# Interface swaps in an antibody Fv designed against a phosphotransferase IIB component

Target, the lichenan-specific phosphotransferase enzyme IIB component from Bacillota: MNIMLVCNAGMSTGMLAKKMEKVSEGKCKVKAYGIAEYMDHLENINIILVGPQIRFEYEDIKNTAVNIPVLNIDPMKYGSMDAESILKTVYDELGGGNDE

Starting Fv: VH: EVQLVQSGAEVKKPGASVKVSCKASGYTVSFFWTHWVRQAPGQGLEWIGYIHLLIGLITYRRKFQGRVTMTADTSTSTVYMELSSLRSEDTAVYYCAREGNSPYVVNLLYWGQGTLVTVSS VL: DVQVTQSPSSLSASVGDRVTITCRSSQSVLKLRGKYLLSWYLHKPGKAPQLLIYEASTRASGVPDRFSGSGSGTDFTLTISSLQPEDFATYYCQQVSYGSFTFGQGTKVEIK

The two are predicted to dock like this:
Amino acid sequence: MNIMLVCNAGMSTGMLAKKMEKVSEGKCKVKAYGIAEYMDHLENINIILVGPQIRFEYEDIKNTAVNIPVLNIDPMKYGSMDAESILKTVYDELGGGNDE
Amino acid sequence: EVQLVQSGAEVKKPGASVKVSCKASGYTVSFFWTHWVRQAPGQGLEWIGYIHLLIGLITYRRKFQGRVTMTADTSTSTVYMELSSLRSEDTAVYYCAREGNSPYVVNLLYWGQGTLVTVSS
Amino acid sequence: DVQVTQSPSSLSASVGDRVTITCRSSQSVLKLRGKYLLSWYLHKPGKAPQLLIYEASTRASGVPDRFSGSGSGTDFTLTISSLQPEDFATYYCQQVSYGSFTFGQGTKVEIK
């Protein structure tokens, strides 16, 4: 499963992406991009997660990334680097945690 | 339960600064957007800006950029708004407000009681 | 900054009347997950504003069903189907656009 993080904050989104990959136990690849870059990397993306600092970019990202699910990340989960809870949200959106 | 309790009324002279406090209870203040809104006498509501401490986000309405500073103290569960270089038109009731619980719903659900700031020459 | 204009600025009405207030934004109101970021507040002197409607048409908890919201894009409406004595107040719409939360100028609803 290929997950894209889109963020434009000063926080290290690469650390969150790595933590999510680790928690997924190799089931997910997670890459982070800025708002100016993400459009060039949409091939084979299963879901896009939007950082809370840019939550108002959601509709534009959704319209650009046609047929890819797009979610806003909960600010508390993002700020605390709660990769497990963020992944649970991804699995729930894509068909639930029981459907592997 | 969520409560927002603001500091008392203030009287200031033009050119001074004022710092209004908003003490939060029933939740962790750094986990939510806190907004500041004011109402001058005979005028409508005016948004000033917001802060989210955990994600490091502060945004001010352009009109107030350079005169407003928003801070928070997590140890006292308190958010502050400081307005400098006060003018008579800054006379208003100042409110703090918190967004609702859902990160996908953007509304001002919980409000402080308001703080009257009077700027008189 | 975005301009948000309410109409009318004030009105006089009797208990039982149907009241309609409009809100027009100079820019299209943002959506978040398919919902317009447009809210309505009630404000009485000496009290904090009270949320009535959010996401253009969703009533906040505890708000009576005589209040309803509708609209899309730049044009939105608050309707009170049968005005009650406690509904005499000033009503504000609030929209979200990029980097800005903007209130309308308010609509004062007064007893006739």

The site comprised two target segments. The first ran from P52 and Q53 into a helix presenting basic R55, aromatic F56 and Y58, and acidic E57, E59 and D60. The second ran from L71 and N72 into a helix containing P75, M76 and G79. The starting heavy chain contacted both segments, while the light chain lay against the aromatic and acidic residues of the first.

All structures and binding effects described here were inferred by computation, and none was observed experimentally. Residues are numbered sequentially along each chain, without an antibody numbering scheme. Each mutant was built from, and compared with, the best design so far, termed the working design.

## The heavy-chain edge near target M76

Our model suggested that heavy-chain F31N + L57V enhanced recognition of the target. Both smaller side chains kept their partners, N31 against target M76 and V57 against target Q53, while heavy-chain W33 and P103 lost their packing against target P75. These contacts did not explain the gain, and neither swap could be credited alone. Both were carried forward.

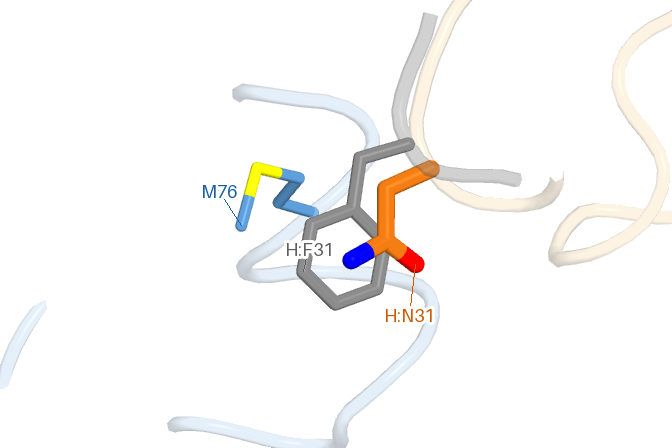
Heavy-chain F31N beside target M76, with the old side chain in gray, the new one in orange and target residues in blue. In every panel, a dashed line is a polar contact in that particular model; the discussion ignores those that don't recur across predictions.

In the heavy-chain S30T + N31S mutant, the predicted interaction with the target was preserved. Position 30 made no lasting contact as either residue, and serine at 31 rested against target M76 as asparagine had. This edge apparently accepted either small polar side chain. The working design was unchanged.

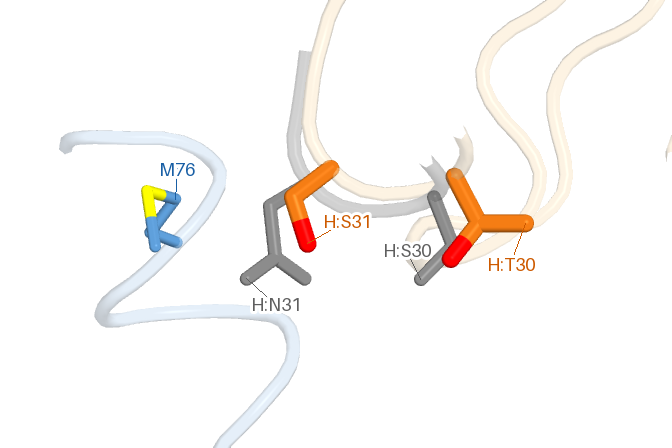
Heavy-chain S30T + N31S, shown with target M76.

## Around target R55, F56 and Y58

For the binder carrying heavy-chain Y50W + P103Y + light-chain L32H, the modelled association was strongly disfavored relative to the working design. Heavy-chain W50 packed against target R55 and F56, which tyrosine had only grazed. Heavy-chain Y103 spread from proline's contact with target D74 across N72 to P75 and hydrogen-bonded to the N72 backbone. Light-chain H32 kept target Y58 and added a hydrogen bond to N72. The richer contacts did not account for the loss, although crowding or removal of a loop-stiffening proline might have contributed.

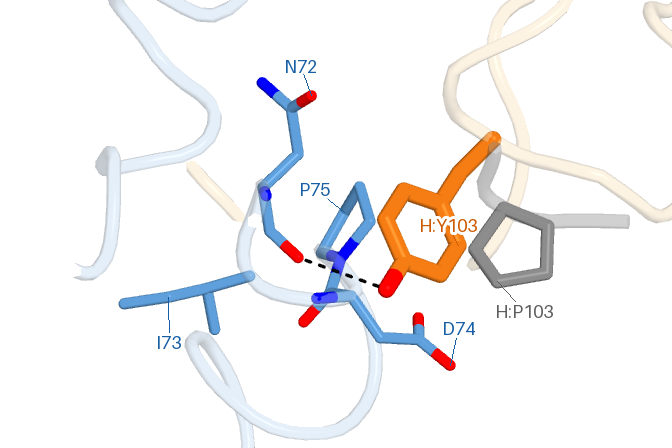
Heavy-chain P103Y with target N72, I73, D74 and P75.

For light-chain R33K + F101L, the model expected binding to fall. Lysine kept arginine's charge but only brushed target Y58, and leucine lost phenylalanine's contact with target F56. Heavy-chain contacts around target N72 to P75 also shifted, with both gains and losses. Each swap removed a flat group suited to lying against an aromatic ring, a plausible reason for the decline.

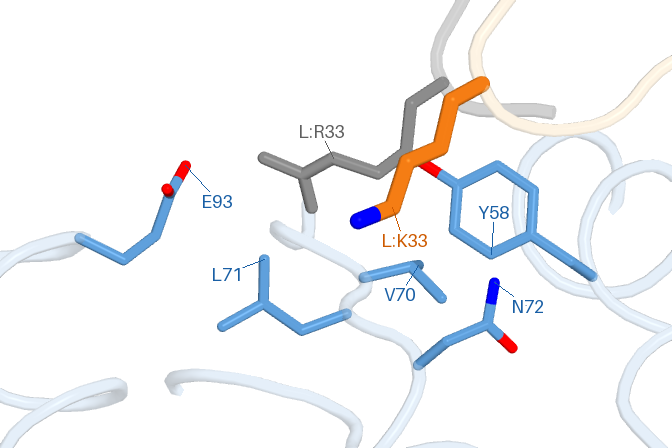
Light-chain R33K with target Y58, N72 and nearby residues.

Our model suggested that heavy-chain Y50N + light-chain K31A greatly hindered recognition. Heavy-chain N50 stayed marginally in touch with target R55 but no longer reached F56. Light-chain A31 gave up lysine's packing against target E59, along with a positive charge beside that acid. Either the lost charge or the space vacated by tyrosine could have been costly.

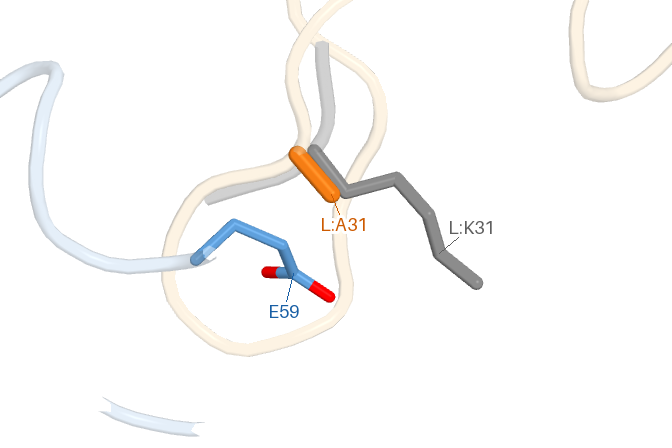
Light-chain K31A beside target E59.

In the heavy-chain L54T + E99D mutant, the computed interaction was weakened. T54 still met target G79, and D99 still formed a salt bridge with target R55. Heavy-chain residues 101 to 103 gained contacts, whereas heavy-chain H52 lost target P75. The shorter acid may have required a less favorable loop arrangement, but its effect could not be separated from that of the more polar threonine.

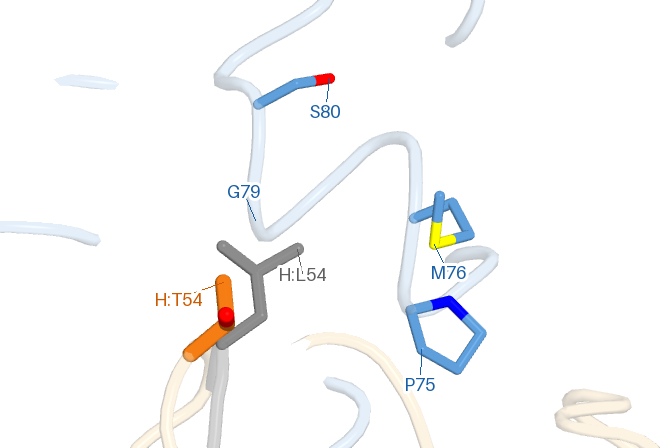
Heavy-chain L54T with target P75, M76, G79 and S80.

## The acidic helix face and adjoining loops

For the binder carrying light-chain R33F + Y98K, the predicted association was favored over the working design. F33 kept the packing against target Y58 and also reached N72. Where Y98 had hydrogen-bonded to target D60, K98 packed against target E57 and formed salt bridges with E57 and D60. A flexible cation suits such neighboring carboxylates and offered a likely, though not isolated, explanation. Both swaps entered the working design.

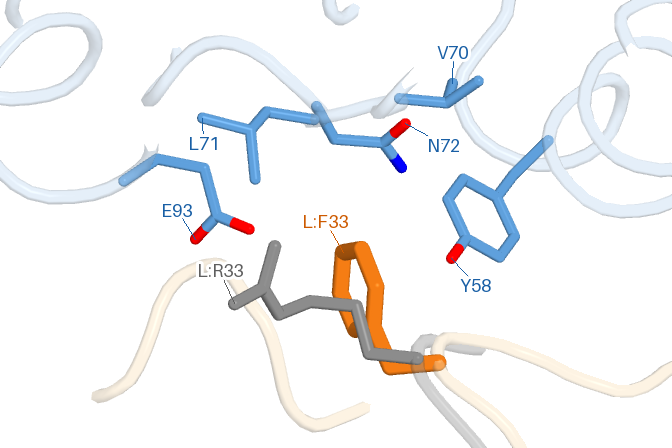
Light-chain R33F with target Y58, N72 and nearby residues.

For heavy-chain L53A + G100P + light-chain F33R, the model expected binding to rise. The restored light-chain arginine gave up target N72, kept Y58 and made a backbone hydrogen bond to E59. Neither heavy-chain position held a stable target contact before or after. Nearby, however, heavy-chain P103 gained packing and a backbone hydrogen bond with target N72, and heavy-chain Y104 gained packing against target Y58. Proline at 100 may have stiffened that loop in a useful shape. All three swaps were retained, alongside light-chain K98.

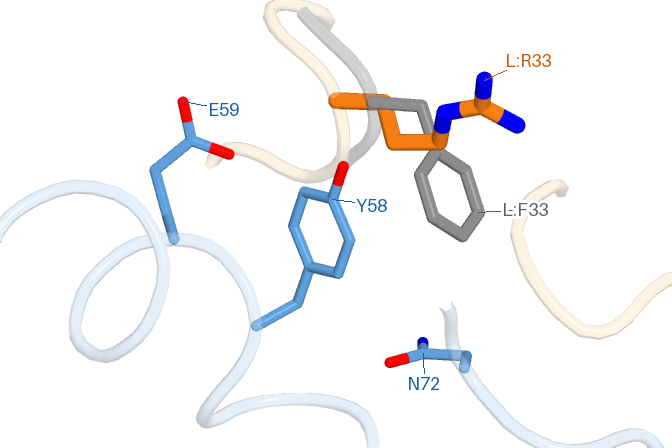
Light-chain F33R with target Y58, E59 and N72.

## The heavy-chain CDR3 and light-chain CDR1 loops

Our model suggested that heavy-chain V57S + E99Q + Y104T severely hindered recognition. The mutant could not be placed reliably on the target, so its contacts were unknown. Previously, V57 had met target Q53, E99 had paired with target R55, and Y104 had engaged target Y58 and N72. Removing a charge and an aromatic ring together plausibly left the heavy-chain CDR3 loop poorly anchored.

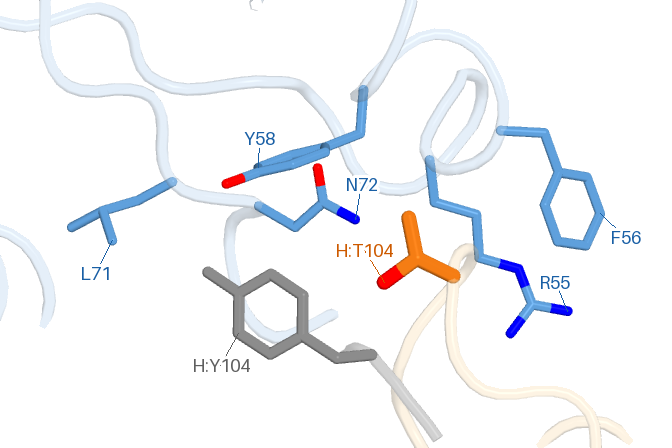
Heavy-chain Y104T, laid onto the working design's pose, with target R55, F56, Y58, L71 and N72.

In the heavy-chain E99D + light-chain K31L mutant, the modelled interaction was weakened. Aspartate kept the salt bridge to target R55, and leucine still lay against target E59, so the contact partners alone gave no explanation. Both mutants containing E99D had now fared worse, as had both that neutralized light-chain K31. This was consistent with preferences for glutamate's reach and lysine's charge, without establishing either.

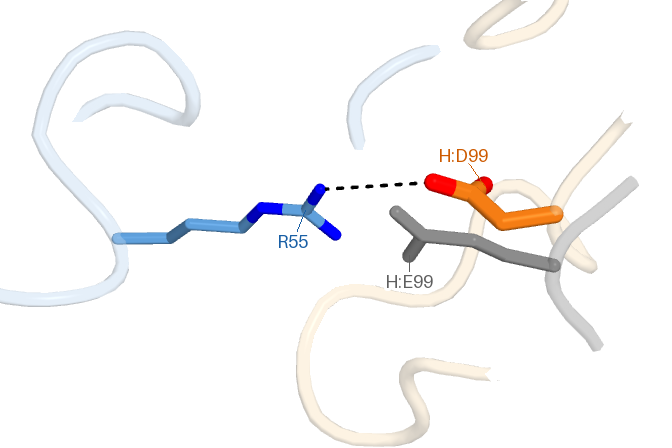
Heavy-chain E99D beside target R55.

For the binder carrying heavy-chain N31V + Y104V, the computed association was disfavored relative to the working design. V31 maintained contact with target M76. V104 still touched target N72 but lost tyrosine's hydrogen bond to that backbone and its packing against target Y58. Heavy-chain P103 also lost its hydrogen bond to target N72. Valine, short and lacking a hydroxyl, appeared unable to fill tyrosine's roles.

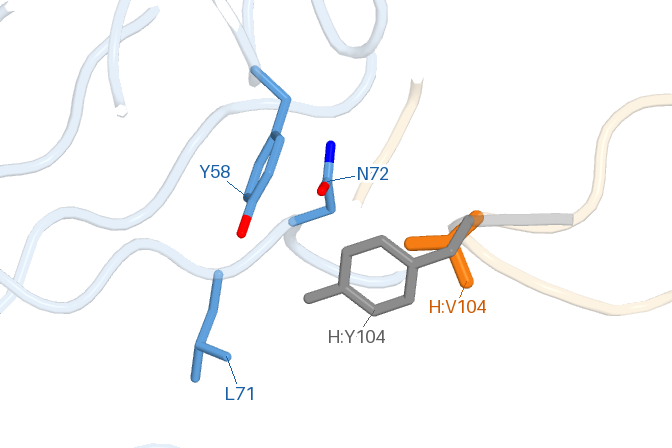
Heavy-chain Y104V with target Y58, L71 and N72.

For heavy-chain Y104F + light-chain K31E, binding was expected to fall. Phenylalanine kept the packing against target N72 but neither the hydrogen bond nor the Y58 contact, suggesting that tyrosine's hydroxyl helped to position the ring. Light-chain E31 placed a negative charge near target E59, where repulsion was likely. Heavy-chain P103 also disengaged from target N72, and light-chain R33 lost its backbone hydrogen bond to target E59. Either swap could have driven the result.

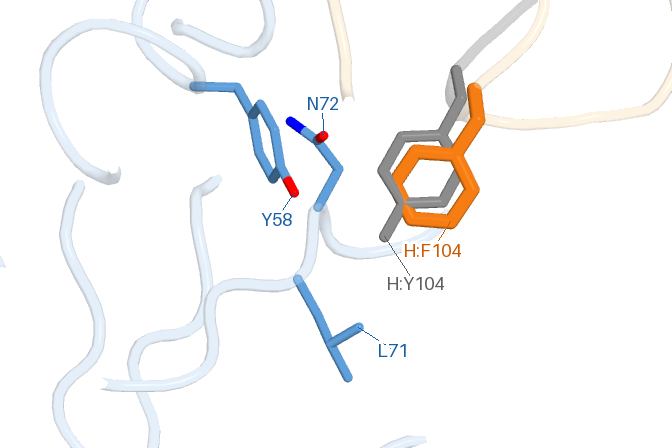
Heavy-chain Y104F with target Y58, L71 and N72.

Our model suggested that heavy-chain N31I + light-chain R33Y hindered recognition. Despite being more hydrophobic than asparagine, isoleucine only skimmed target M76. Light-chain Y33 packed against target Y58 but lacked the backbone hydrogen bond to E59, and heavy-chain Y104 lost its own contact with target Y58. In this background, arginine may have supported the arrangement around that ring better than an aromatic residue did.

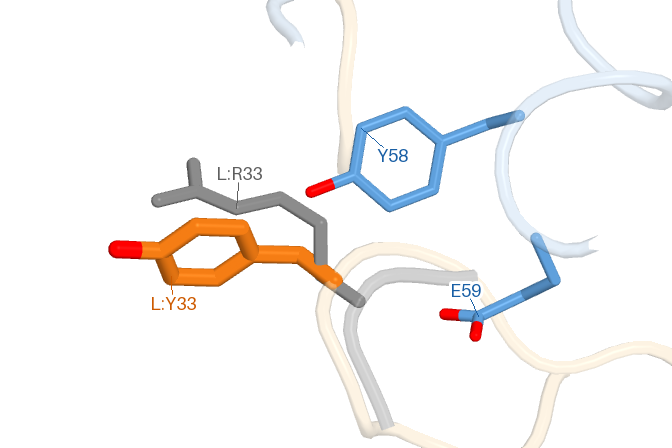
Light-chain R33Y with target Y58 and E59.

## The heavy-chain surface facing target P52 and R55

In the heavy-chain N31G + W33Y mutant, the predicted interaction was preserved. Glycine largely gave up the contact with target M76. Tyrosine retained tryptophan's packing against target R55, reached P75 and hydrogen-bonded to the P52 backbone, while heavy-chain I55 gained a backbone hydrogen bond to target Q53. Gains and losses may have cancelled, or each may have been small. Neither swap was adopted.

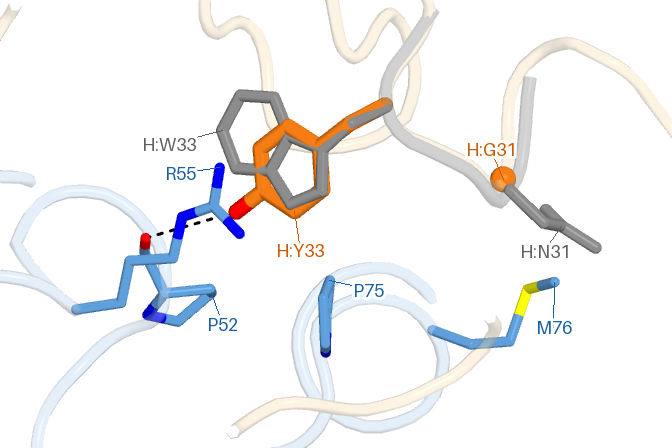
Heavy-chain N31G + W33Y with target P52, R55, P75 and M76.

For the binder carrying heavy-chain W33L + Y50D, the modelled association was less favorable than for the working design. L33 scarcely reached target R55, against which tryptophan had packed, and D50 lost tyrosine's glancing contacts with target R55 and F56. Light-chain F101 also came away from target F56. The heavy-chain rings probably helped to shape this surface, and the new acid formed no compensating salt bridge.

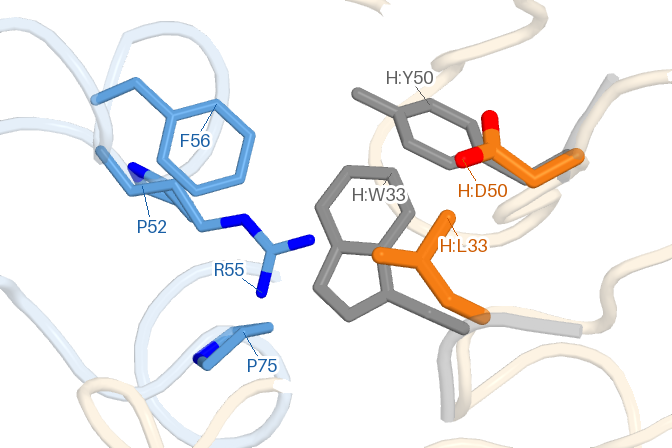
Heavy-chain W33L + Y50D with target P52, R55, F56 and P75.

For heavy-chain W33E + Y104Q + light-chain R33V, the model expected binding to fall sharply. Heavy-chain E33 replaced packing against target R55 with a salt bridge, but heavy-chain Q104 kept none of tyrosine's contacts. Light-chain V33 retained target Y58 without the hydrogen bond to E59, and heavy-chain P103 shifted from target N72 toward R55 and P75. The added charge pair apparently could not offset the lost packing and hydrogen bonds.

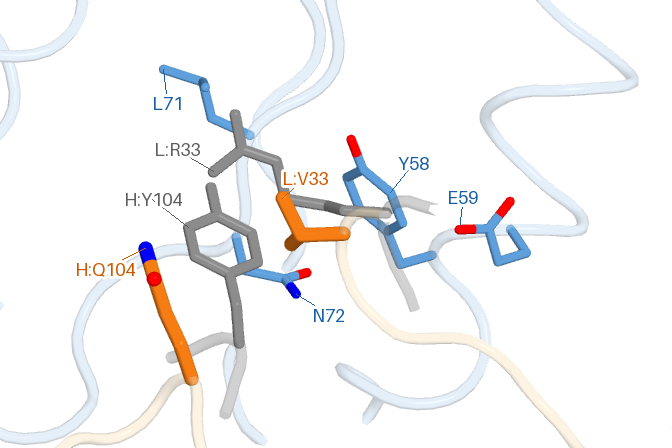
Heavy-chain Y104Q + light-chain R33V with target Y58, E59, L71 and N72.

Our model suggested that heavy-chain S30A + W33Y + N101G left recognition essentially unchanged. Position 30 remained without a stable contact, and position 101 only grazed target D74 as either residue. Y33 again preserved the packing against target R55 and hydrogen-bonded to the P52 backbone, supporting tyrosine as a workable substitute for tryptophan. The working design was kept.

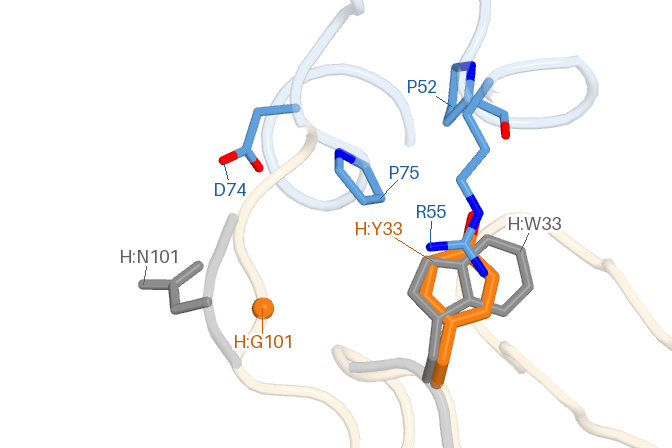
Heavy-chain W33Y + N101G with target P52, R55, D74 and P75.

## The interface as a whole

The best design carried heavy-chain F31N + L53A + L57V + G100P + light-chain Y98K. It was predicted to bind far better than the starting Fv, and its interface was modelled with confidence.

Final Fv: VH: EVQLVQSGAEVKKPGASVKVSCKASGYTVSNFWTHWVRQAPGQGLEWIGYIHALIGVITYRRKFQGRVTMTADTSTSTVYMELSSLRSEDTAVYYCAREPNSPYVVNLLYWGQGTLVTVSS VL: DVQVTQSPSSLSASVGDRVTITCRSSQSVLKLRGKYLLSWYLHKPGKAPQLLIYEASTRASGVPDRFSGSGSGTDFTLTISSLQPEDFATYYCQQVSKGSFTFGQGTKVEIK

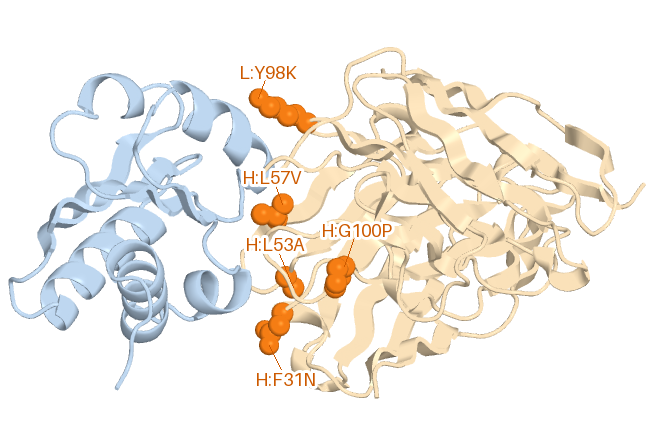
The final complex, with the target in pale blue, the binder in pale orange and side chains that differ from the start as orange spheres.

The predictions favored a binder that matched the charges of the target's R55 to D60 helix. Heavy-chain E99 paired with target R55, flanked by tryptophan or tyrosine at heavy-chain 33. Lysines at light-chain 31 and 98 faced target E59 and the E57 and D60 pair, respectively.

The target's aromatic residues were best served by close packing. Heavy-chain V106 and light-chain L30, L37, V96 and F101 gave target F56 hydrophobic surroundings. Light-chain L32 and R33 met target Y58, as did heavy-chain Y104, which also joined heavy-chain P103 in hydrogen bonding to target N72, possibly aided by heavy-chain P100. Heavy-chain H52, L54 and I55 covered the patch around target P75. Heavy-chain 30 tolerated small substitutions, and heavy-chain 31 accepted asparagine, serine or glycine.

The predictions disfavored mutants that shortened or neutralized heavy-chain E99, replaced heavy-chain Y50, P103 or Y104, removed the ring at heavy-chain 33 or light-chain 101, or took the positive charge from light-chain 31. Because every mutant combined swaps, these positional preferences remained inferences. Added contacts did not by themselves improve predicted binding, and the favored designs kept the central aromatic residues and charge pairs in place.